Scientist: Which surface of the target does the binder cover?

Colleague: A mostly helical face of a helix-turn-helix domain-containing protein from Actinomycetes, where greasy patches lie among charged side chains. None of these antibody Fv designs has been made or assayed, so structures and outcomes alike are predictions.

Scientist: The target sequence is: MDELVALYGAGLSIAEVSRKFGIYTRTAAAHLVRRSVSLRQRGLALADTPEAVRLYVSGLTLVEVGLRFGVSQQAVRRAVAAAGVEIRPRGRRAKERLT

The starting Fv is: VH: QVQLVQSGAEVKETGESLNISCKVSGNSFTIDFISWVRQMPGNGLEWMGRIFLGRPYINYRPSFQGHVTISADKSTSTAYLQWRSLKASDTAMYYCAREGYPPRGNRRSTYDRNIWGQGTMVTVSS VL: EIVMTQSPLTLPVTPGAPASISCRSSQSLLLAGGFALLDWYLQKPGQSPQLLIYLKSNRYSGVPDRFSGSGSGTDFTLKISRVEAEDVGVYYCMQLLKNSDFGQGTRLEIK

Structure prediction before any mutation:
């Protein structure tokens, strides 16, 4: 269960952690609360929008940014689009190269 | 808290290879970009490139692509800047940085999301 | 490719006086909601750079309120309402829209 707390702190959502450990979301949430971990909001908090935009513009995918904040890619998409940033086409990362 | 600790100063000759490092230390579960910034003596800051520690994704400033290699070892949380063959014009201070903004709604975190290493002075004589 | 141009390159200021540093980008950095993809850094003598203002106008943690940022999509200003001796150093703007890049720097000096 220390891994559950670490993954949540690294940005995985309750749903993602629940799926990884094969437990209900309420069980995962209860475990985090027992460890004094503050739970994130379902949507992207307004206070987190600037960092989410920076990460996206720097090259992270919507999924990766969502993992960082514990929200869906659609929540990130809405926040980034609302900030006026053009959304890159799905299924293709702009100019990404393997090294 | 979280610190970026760079390898020590280097004195080298033209044509030699070099690898300098930037270790992320402290108790951090956040995966973010690490950037490299050059400052030649008496000059301003030049962004060289960034690497995402979560997967192999590197952006280079075009003028540095092919001259340096940016890499990372995720298992040790260390980013690297490498030269195959140093030039005298590589004499500079090199900074690594984790660039980020403070979380406005997180009162429990003392995380400083914008953190710079102490710098690595590289001197290349001909 | 975004060109960042700062002015002035050297700024002598009397202690206690206001200071204003300009940064111009070759492309708009504007986001909705009053943000722009532009940060301001200070490098004090012998130190690593430190973030002062992020996304045009947000003061970083611990930065005194005498520092403020403003601007449009291509023209940005860093203001210091009353310059103190500890404010000496080189000020850089940095764009975040396409990779990153710094302006040339503005050296603030006490005269």
């Amino acid at each position: 269960m220390d891994e559950l707390v670490a993954l949540y702190g690294a940005g995985l959502s309750i749903a993602e952690v629940s799926r990884k450990f094969g437990i209900y979301t309420r069980t995962a949430a209860a475990h985090l609360v027992r460890r004094s971990v503050s739970l994130r909001q379902r949507g992207l908090a307004l206070a987190d929008t600037p960092e989410a935009v920076r990460l996206y513009v720097s090259g992270l995918t919507l999924v990766e940014v969502g993992l960082r904040f514990g929200v869906s890619q659609q929540a990130v998409r809405r926040a980034v689009a609302a900030a006026g940033v053009e959304i890159r086409p799905r299924g293709r990362r702009a100019k990404e190269r393997l090294t | 808290q979280v610190q970026l600790v760079q390898s020590g100063a280097e004195v080298k000759e033209t044509g030699e290879s070099l690898n300098i490092s930037c270790k992320v230390s402290g108790n951090s579960f956040t995966i973010d970009f690490i950037s490299w910034v050059r400052q030649m003596p008496g000059n301003g800051l030049e962004w060289m490139g960034r690497i995402f520690l979560g997967r192999p994704y590197i952006n280079y400033r075009p003028s540095f692509q092919g001259h340096v290699t940016i890499s990372a070892d995720k298992s040790t949380s260390t980013a690297y800047l490498q030269w195959r063959s140093l030039k005298a014009s590589d004499t500079a201070m090199y900074y690594c940085a984790r660039e980020g903004y403070p979380p406005r709604g997180n009162r429990r975190s003392t995380y400083d999301r914008n953190i710079w290493g102490q710098g690595t002075m590289v001197t290349v004589s001909s | 490719e975004i060109v960042m141009t700062q002015s002035p390159l050297t700024l002598p200021v009397t202690p206690g006086a206001p200071a204003s540093i300009s940064c111009r980008s070759s492309q708009s950095l504007l986001l909705a909601g009053g943000f722009a993809l532009l940060d301001w850094y200070l490098q004090k003598p012998g130190q690593s750079p430190q973030l002062l203002i992020y996304l045009k106008s947000n003061r970083y943690s611990g930065v005194p309120d005498r520092f403020s940022g403003s601007g449009s999509g291509t023209d940005f200003t860093l203001k210091i309402s009353r310059v103190e001796a500890e404010d000496v150093g080189v000020y850089y703007c940095m764009q975040l829209l396409k990779n990153s890049d710094f302006g040339q720097g503005t050296r603030l000096e006490i005269k």

Numbering runs sequentially along each chain. I call binder residues heavy or light; the others are the target's. What happens with heavy I58L in CDR-H2 and light A32G in CDR-L1?

Colleague: The pair ranks lower than the start. Heavy I58 rests on T99, while light A32 touches A83 and shares a backbone hydrogen bond with it. The variant has no reliable pose. Glycine may loosen the loop, but either substitution could be responsible.

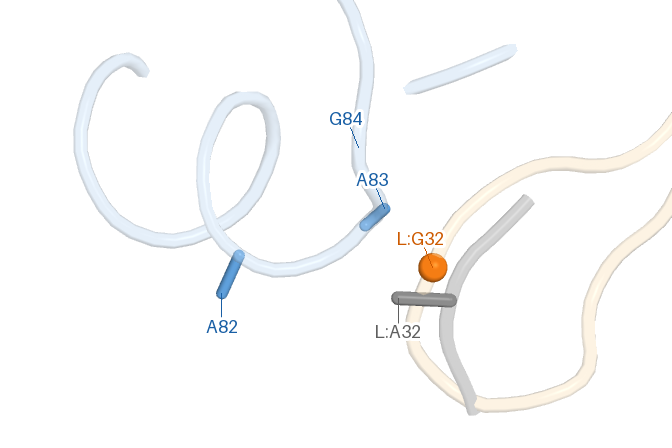
Light A32G beside target A82, A83 and G84, with the old side chain gray, the new orange and target residues blue. Only one of the repeated predictions is pictured each time, with dashes for its possible hydrogen bonds; the text goes by what most predictions agree on, which may be fewer bonds.

Scientist: And heavy I31F in CDR-H1 with light L37F in CDR-L1?

Colleague: They rank about level with the start, which stays the current lead. Heavy F31 lies against L67 and R68, where isoleucine only grazes R68. Light F37 extends the leucine's contact with V57 to V53 and V85. The extra packing brings no net predicted gain.

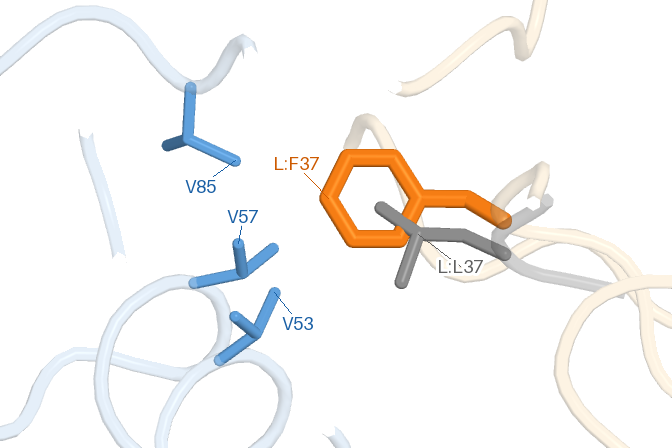
Light L37F with target V53, V57 and V85.

Scientist: What about heavy D32G in CDR-H1 with heavy R50I in CDR-H2?

Colleague: The calculation disfavors them. Heavy D32 brushes L55 and heavy R50 leans on S58 beforehand; afterward the binder cannot be placed with confidence. Two charged side chains disappear together, so their effects are inseparable.

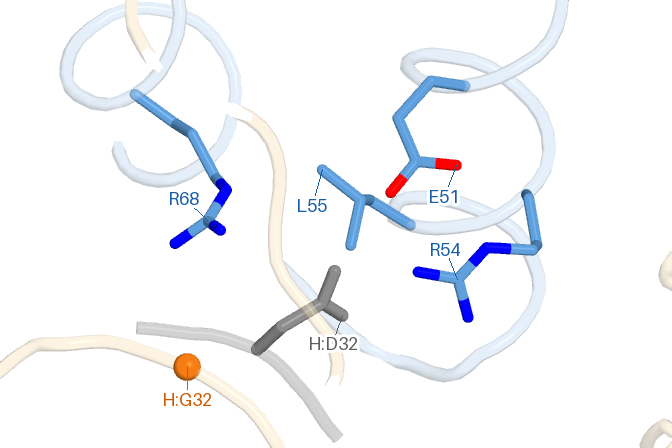
Heavy D32G near target E51, R54, L55 and R68.

Scientist: How do heavy P102I in CDR-H3 and light L31F in CDR-L1 fare?

Colleague: Predicted affinity rises, and both enter the current lead. Light F31 keeps the leucine's contacts with A83 and V85 and adds V53, plausibly covering that hydrophobic patch more fully. Heavy 102 has no consistent contact either way, though removing proline could reshape the loop. Elsewhere, heavy R113 no longer sits near the like-charged R68.

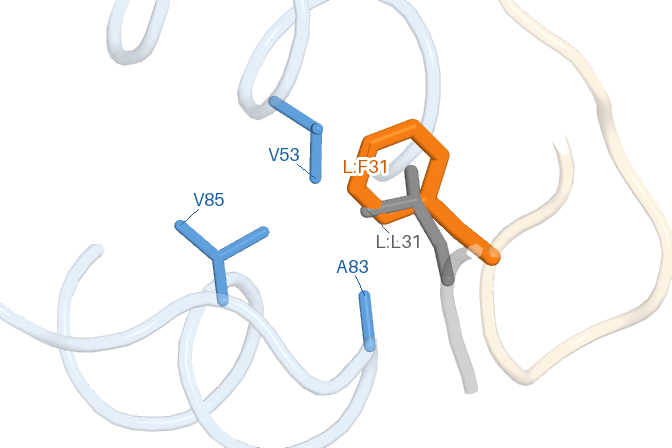
Light L31F with target V53, A83 and V85.

Scientist: Next, heavy Y101W in CDR-H3 with light F35Q in CDR-L1?

Colleague: That design is less likely to bind, by the model. Heavy W101 adds L55 and F69 to the tyrosine's contacts with E51 and R68, but loses a backbone hydrogen bond to R68. Light F35 covers T49, P50, V53 and A83, whereas glutamine merely skims A47 and P50. The binder shifts, breaking light A32's backbone bond to A83. Losing the greasy cover may outweigh the tryptophan's reach.

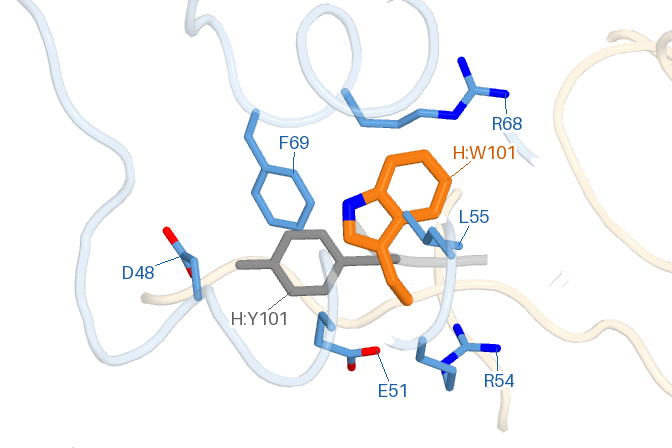
Heavy Y101W with target D48, E51, R54, L55, R68 and F69.

Scientist: What does light L96R in CDR-L3 do by itself?

Colleague: Predicted affinity falls sharply. The leucine rests against R54, and with arginine no dependable pose emerges. Putting a positive charge against another probably causes repulsion.

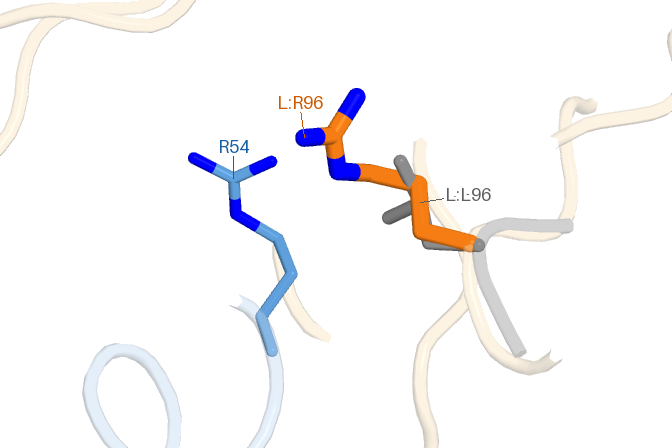
Light L96R beside target R54, overlaid on the earlier pose.

Scientist: And heavy Y57F with heavy I58D, both in CDR-H2?

Colleague: They score about even with the current lead, which stands. Heavy F57 still touches G59 but lacks the hydroxyl that bonds to the S58 backbone. Heavy D58 forms a salt bridge with K95, where isoleucine hardly reaches E96 and R97. The pose moves, and gain and loss may cancel.

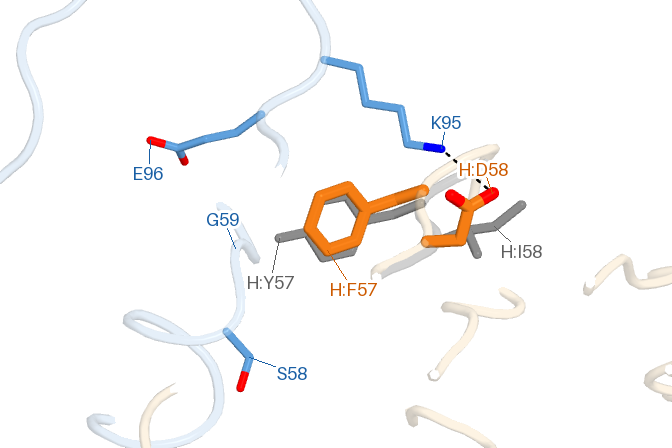
Heavy Y57F and I58D with target S58, G59, K95 and E96.

Scientist: What about heavy D32Y in CDR-H1 and light L37W in CDR-L1?

Colleague: They are strongly disfavored by the calculation. In the current lead, heavy D32 makes a salt bridge with R68 and light L37 sits against R54. The variant's placement is uncertain. Tyrosine cannot supply that charge and tryptophan may be too bulky; either could matter.

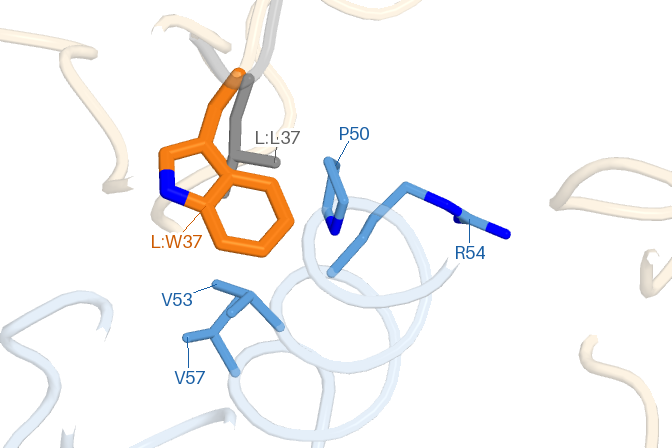
Light L37W with target P50, V53, R54 and V57, overlaid on the earlier pose.

Scientist: Suppose heavy Y57F is paired with light L37F?

Colleague: The result is far inferior by the score, with no trustworthy pose. Heavy 57 gives up its bonding hydroxyl, and the leucine against R54 becomes a ring. Each appeared earlier in a neutral pair, but heavy D58 is now absent, and light F31 occupies the V53 and V85 patch that light F37 once reached. Crowding is one possible explanation.

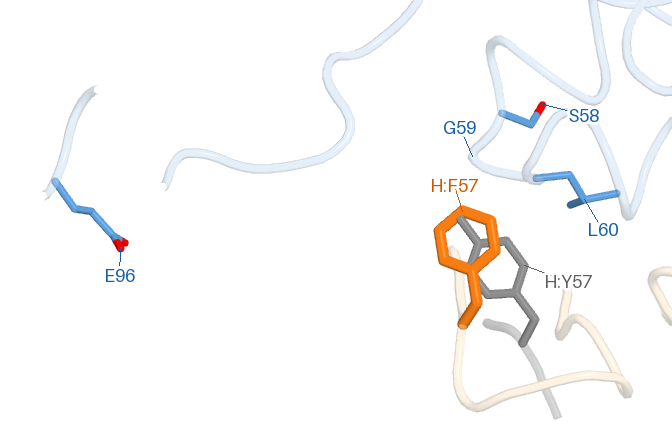
Heavy Y57F with target S58, G59, L60 and E96.

Scientist: What happens with light A32K alone, in CDR-L1?

Colleague: It ranks higher and joins the current lead. Like alanine, lysine touches A83 and keeps the backbone hydrogen bond to it, so the contacts don't explain the gain. A positive charge might suit the end of that target helix.

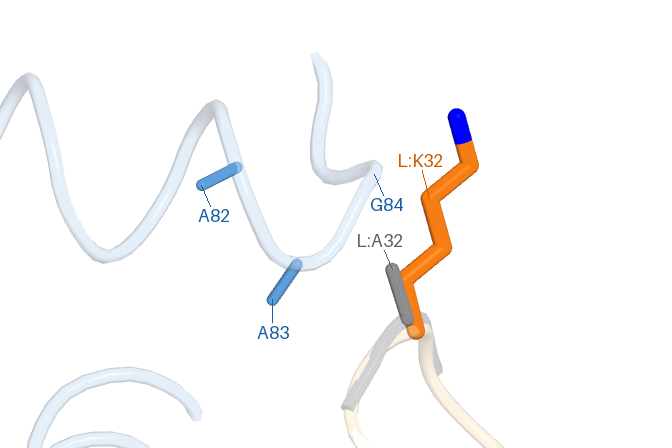
Light A32K beside target A82, A83 and G84.

Scientist: And heavy F29V in CDR-H1 with heavy N106R in CDR-H3?

Colleague: Predicted affinity is essentially unchanged, so neither is kept. Heavy 29 has no lasting contact in either form, and heavy 106 loses only a glancing touch on R68 and F69. Both seem peripheral in this pose.

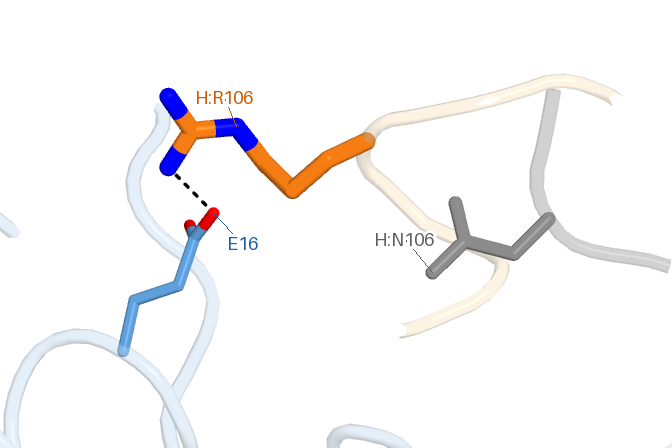
Heavy N106R with target E16.

Scientist: How about heavy P103Y and heavy Y111L, both in CDR-H3?

Colleague: The calculation has no clear preference, and the current lead stays. Heavy P103 lies on F69 and heavy Y111 on R68; neither replacement holds a contact, and the binder repositions. Those contacts appear dispensable here.

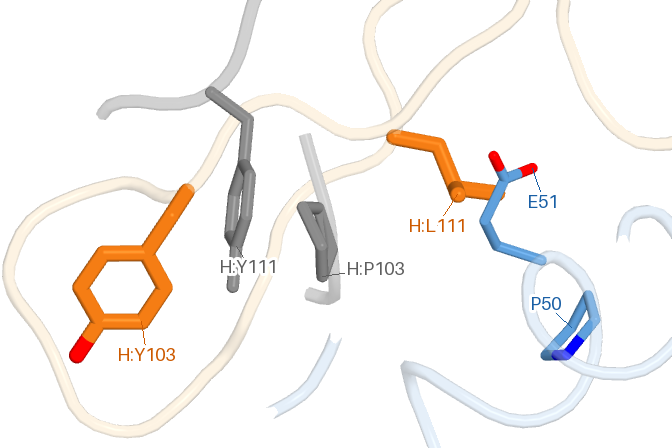
Heavy Y111L and P103Y with target P50 and E51.

Scientist: What of heavy E99R with heavy Y101F, also in CDR-H3?

Colleague: This design is more likely to bind, by the model, and becomes the current lead. Heavy 99 trades a salt bridge with R54 for one with E51, while lying against R54 despite their like charges. Heavy F101 retains E51 and adds packing on R68 and F69, losing a backbone bond to R68. As the pose shifts, heavy D112 takes over from heavy D32 as R68's salt-bridge partner. The benefit may come from the whole rearrangement.

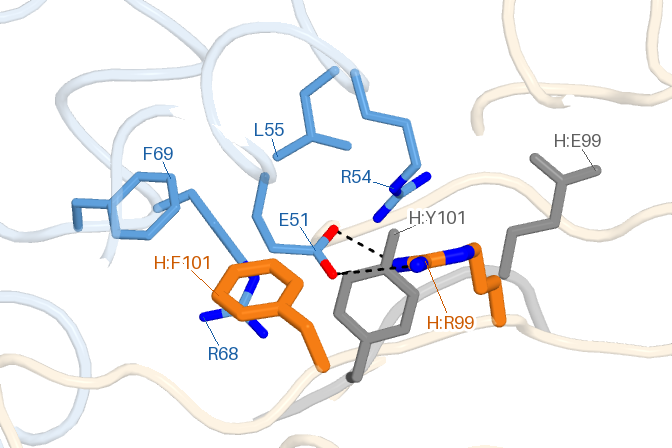
Heavy Y101F and E99R with target E51, R54, L55, R68 and F69.

Scientist: Then heavy D112R in CDR-H3 with light L97G in CDR-L3?

Colleague: The ranking hardly moves, and neither is carried forward. Heavy 112 loses its R68 salt bridge, and light 97 goes from packing on V57 to grazing V57 and S58. New backbone bonds from heavy G100 to R54 and heavy I102 to E51 may compensate.

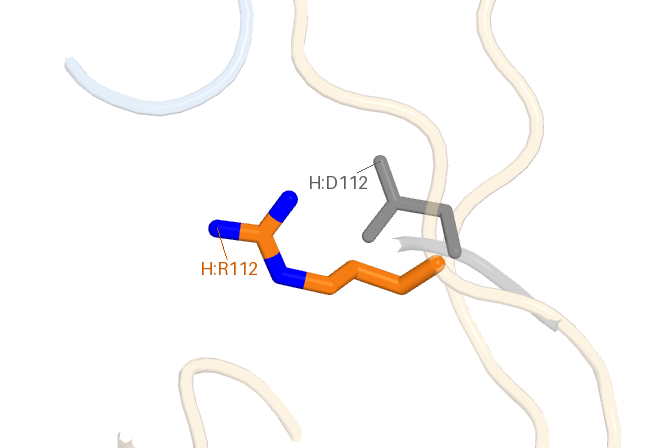
Heavy D112R, with no target residue near enough to draw.

Scientist: And heavy F101L in CDR-H3 with light K32M in CDR-L1?

Colleague: They rank much lower, and the model finds no convincing pose. Heavy F101 spans E51, R68 and F69, which leucine may be too small to do. Methionine removes the charge of light K32, beside A83 and G84. The round cannot separate these effects.

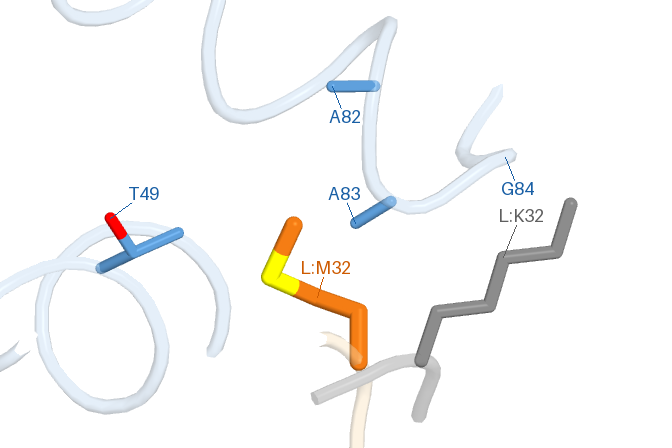
Light K32M with target T49, A82, A83 and G84.

Scientist: What about heavy F33R in CDR-H1 with light Y54F in the framework?

Colleague: Predicted affinity drops steeply. Heavy F33 covers S58 and L60; in a shifted pose, arginine instead bridges to E51 and approaches the positive R54, as does heavy R50. Light 54 loses just a faint contact with E51. Lost packing and crowded positive charge seem the likelier causes.

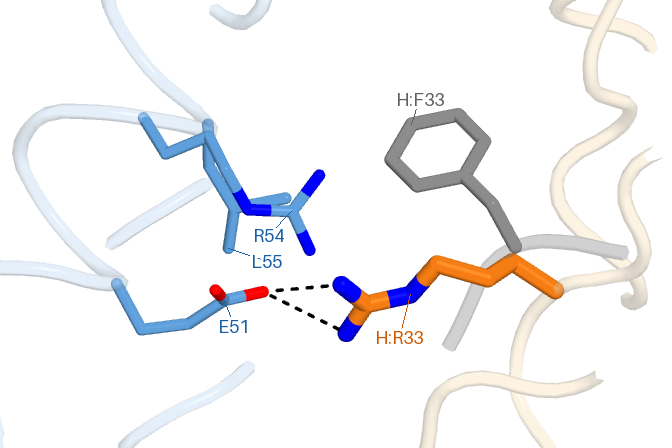
Heavy F33R with target E51, R54 and L55.

Scientist: And heavy F52Y in CDR-H2 with heavy R104L in CDR-H3?

Colleague: The pair is superior by the score and is kept. Heavy Y52 stays on L60 but leaves E64. Heavy L104, like the arginine, touches A47 and makes a backbone bond to D48. The pose adjusts, heavy G100 and I102 gain backbone bonds to R54 and E51, and heavy F101 reaches L55. Better seating of CDR-H3 may explain it, though neither substitution is isolated.

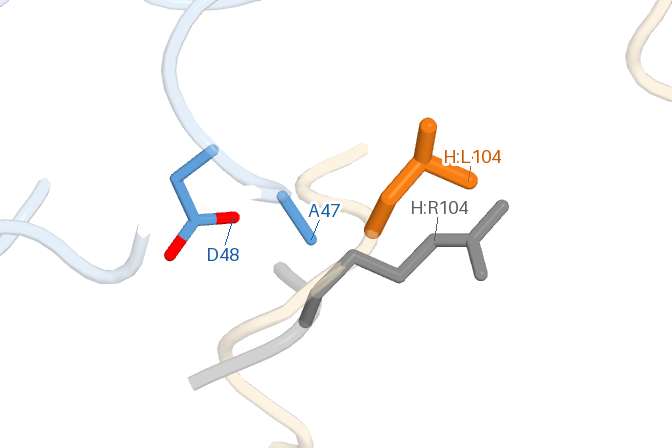
Heavy R104L with target A47 and D48.

Scientist: Which design comes out best overall?

Colleague: That one, ranking far above the start with a confidently predicted interface. It carries heavy F52Y, E99R, Y101F, P102I and R104L, plus light L31F and A32K: VH: QVQLVQSGAEVKETGESLNISCKVSGNSFTIDFISWVRQMPGNGLEWMGRIYLGRPYINYRPSFQGHVTISADKSTSTAYLQWRSLKASDTAMYYCARRGFIPLGNRRSTYDRNIWGQGTMVTVSS VL: EIVMTQSPLTLPVTPGAPASISCRSSQSLLFKGGFALLDWYLQKPGQSPQLLIYLKSNRYSGVPDRFSGSGSGTDFTLKISRVEAEDVGVYYCMQLLKNSDFGQGTRLEIK

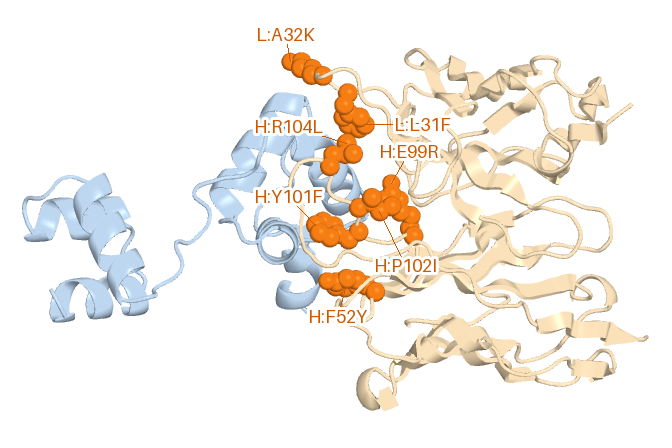
The final complex, with the target pale blue, the binder pale orange and side chains differing from the start as orange spheres.

Scientist: So what does this target want from a binder?

Colleague: The predictions favor aromatic cover on its hydrophobic patches: light F31 and F35 around V53, A83 and V85, heavy F33 and Y52 on L60, and heavy F101 by L55 and F69. Light 37 and 96 suit leucines against R54, and light 32 suits a lysine that keeps the backbone bond to A83.

In the best model, heavy R99 pairs with E51, heavy R55 with E64 and heavy D112 with R68, although that last bridge appears expendable. Heavy R50 and Y57 bond to the S58 backbone, and CDR-H3 makes backbone bonds with D48, E51 and R54.

The clearest thing to avoid is arginine at light 96. Paired substitutions also caution against arginine at heavy 33, glutamine at light 35, leucine at heavy 101 and a ring at light 37 once light F31 is present. Since heavy R99 is tolerated near R54, the predictions favor judging each charge by its partners and the packing it replaces.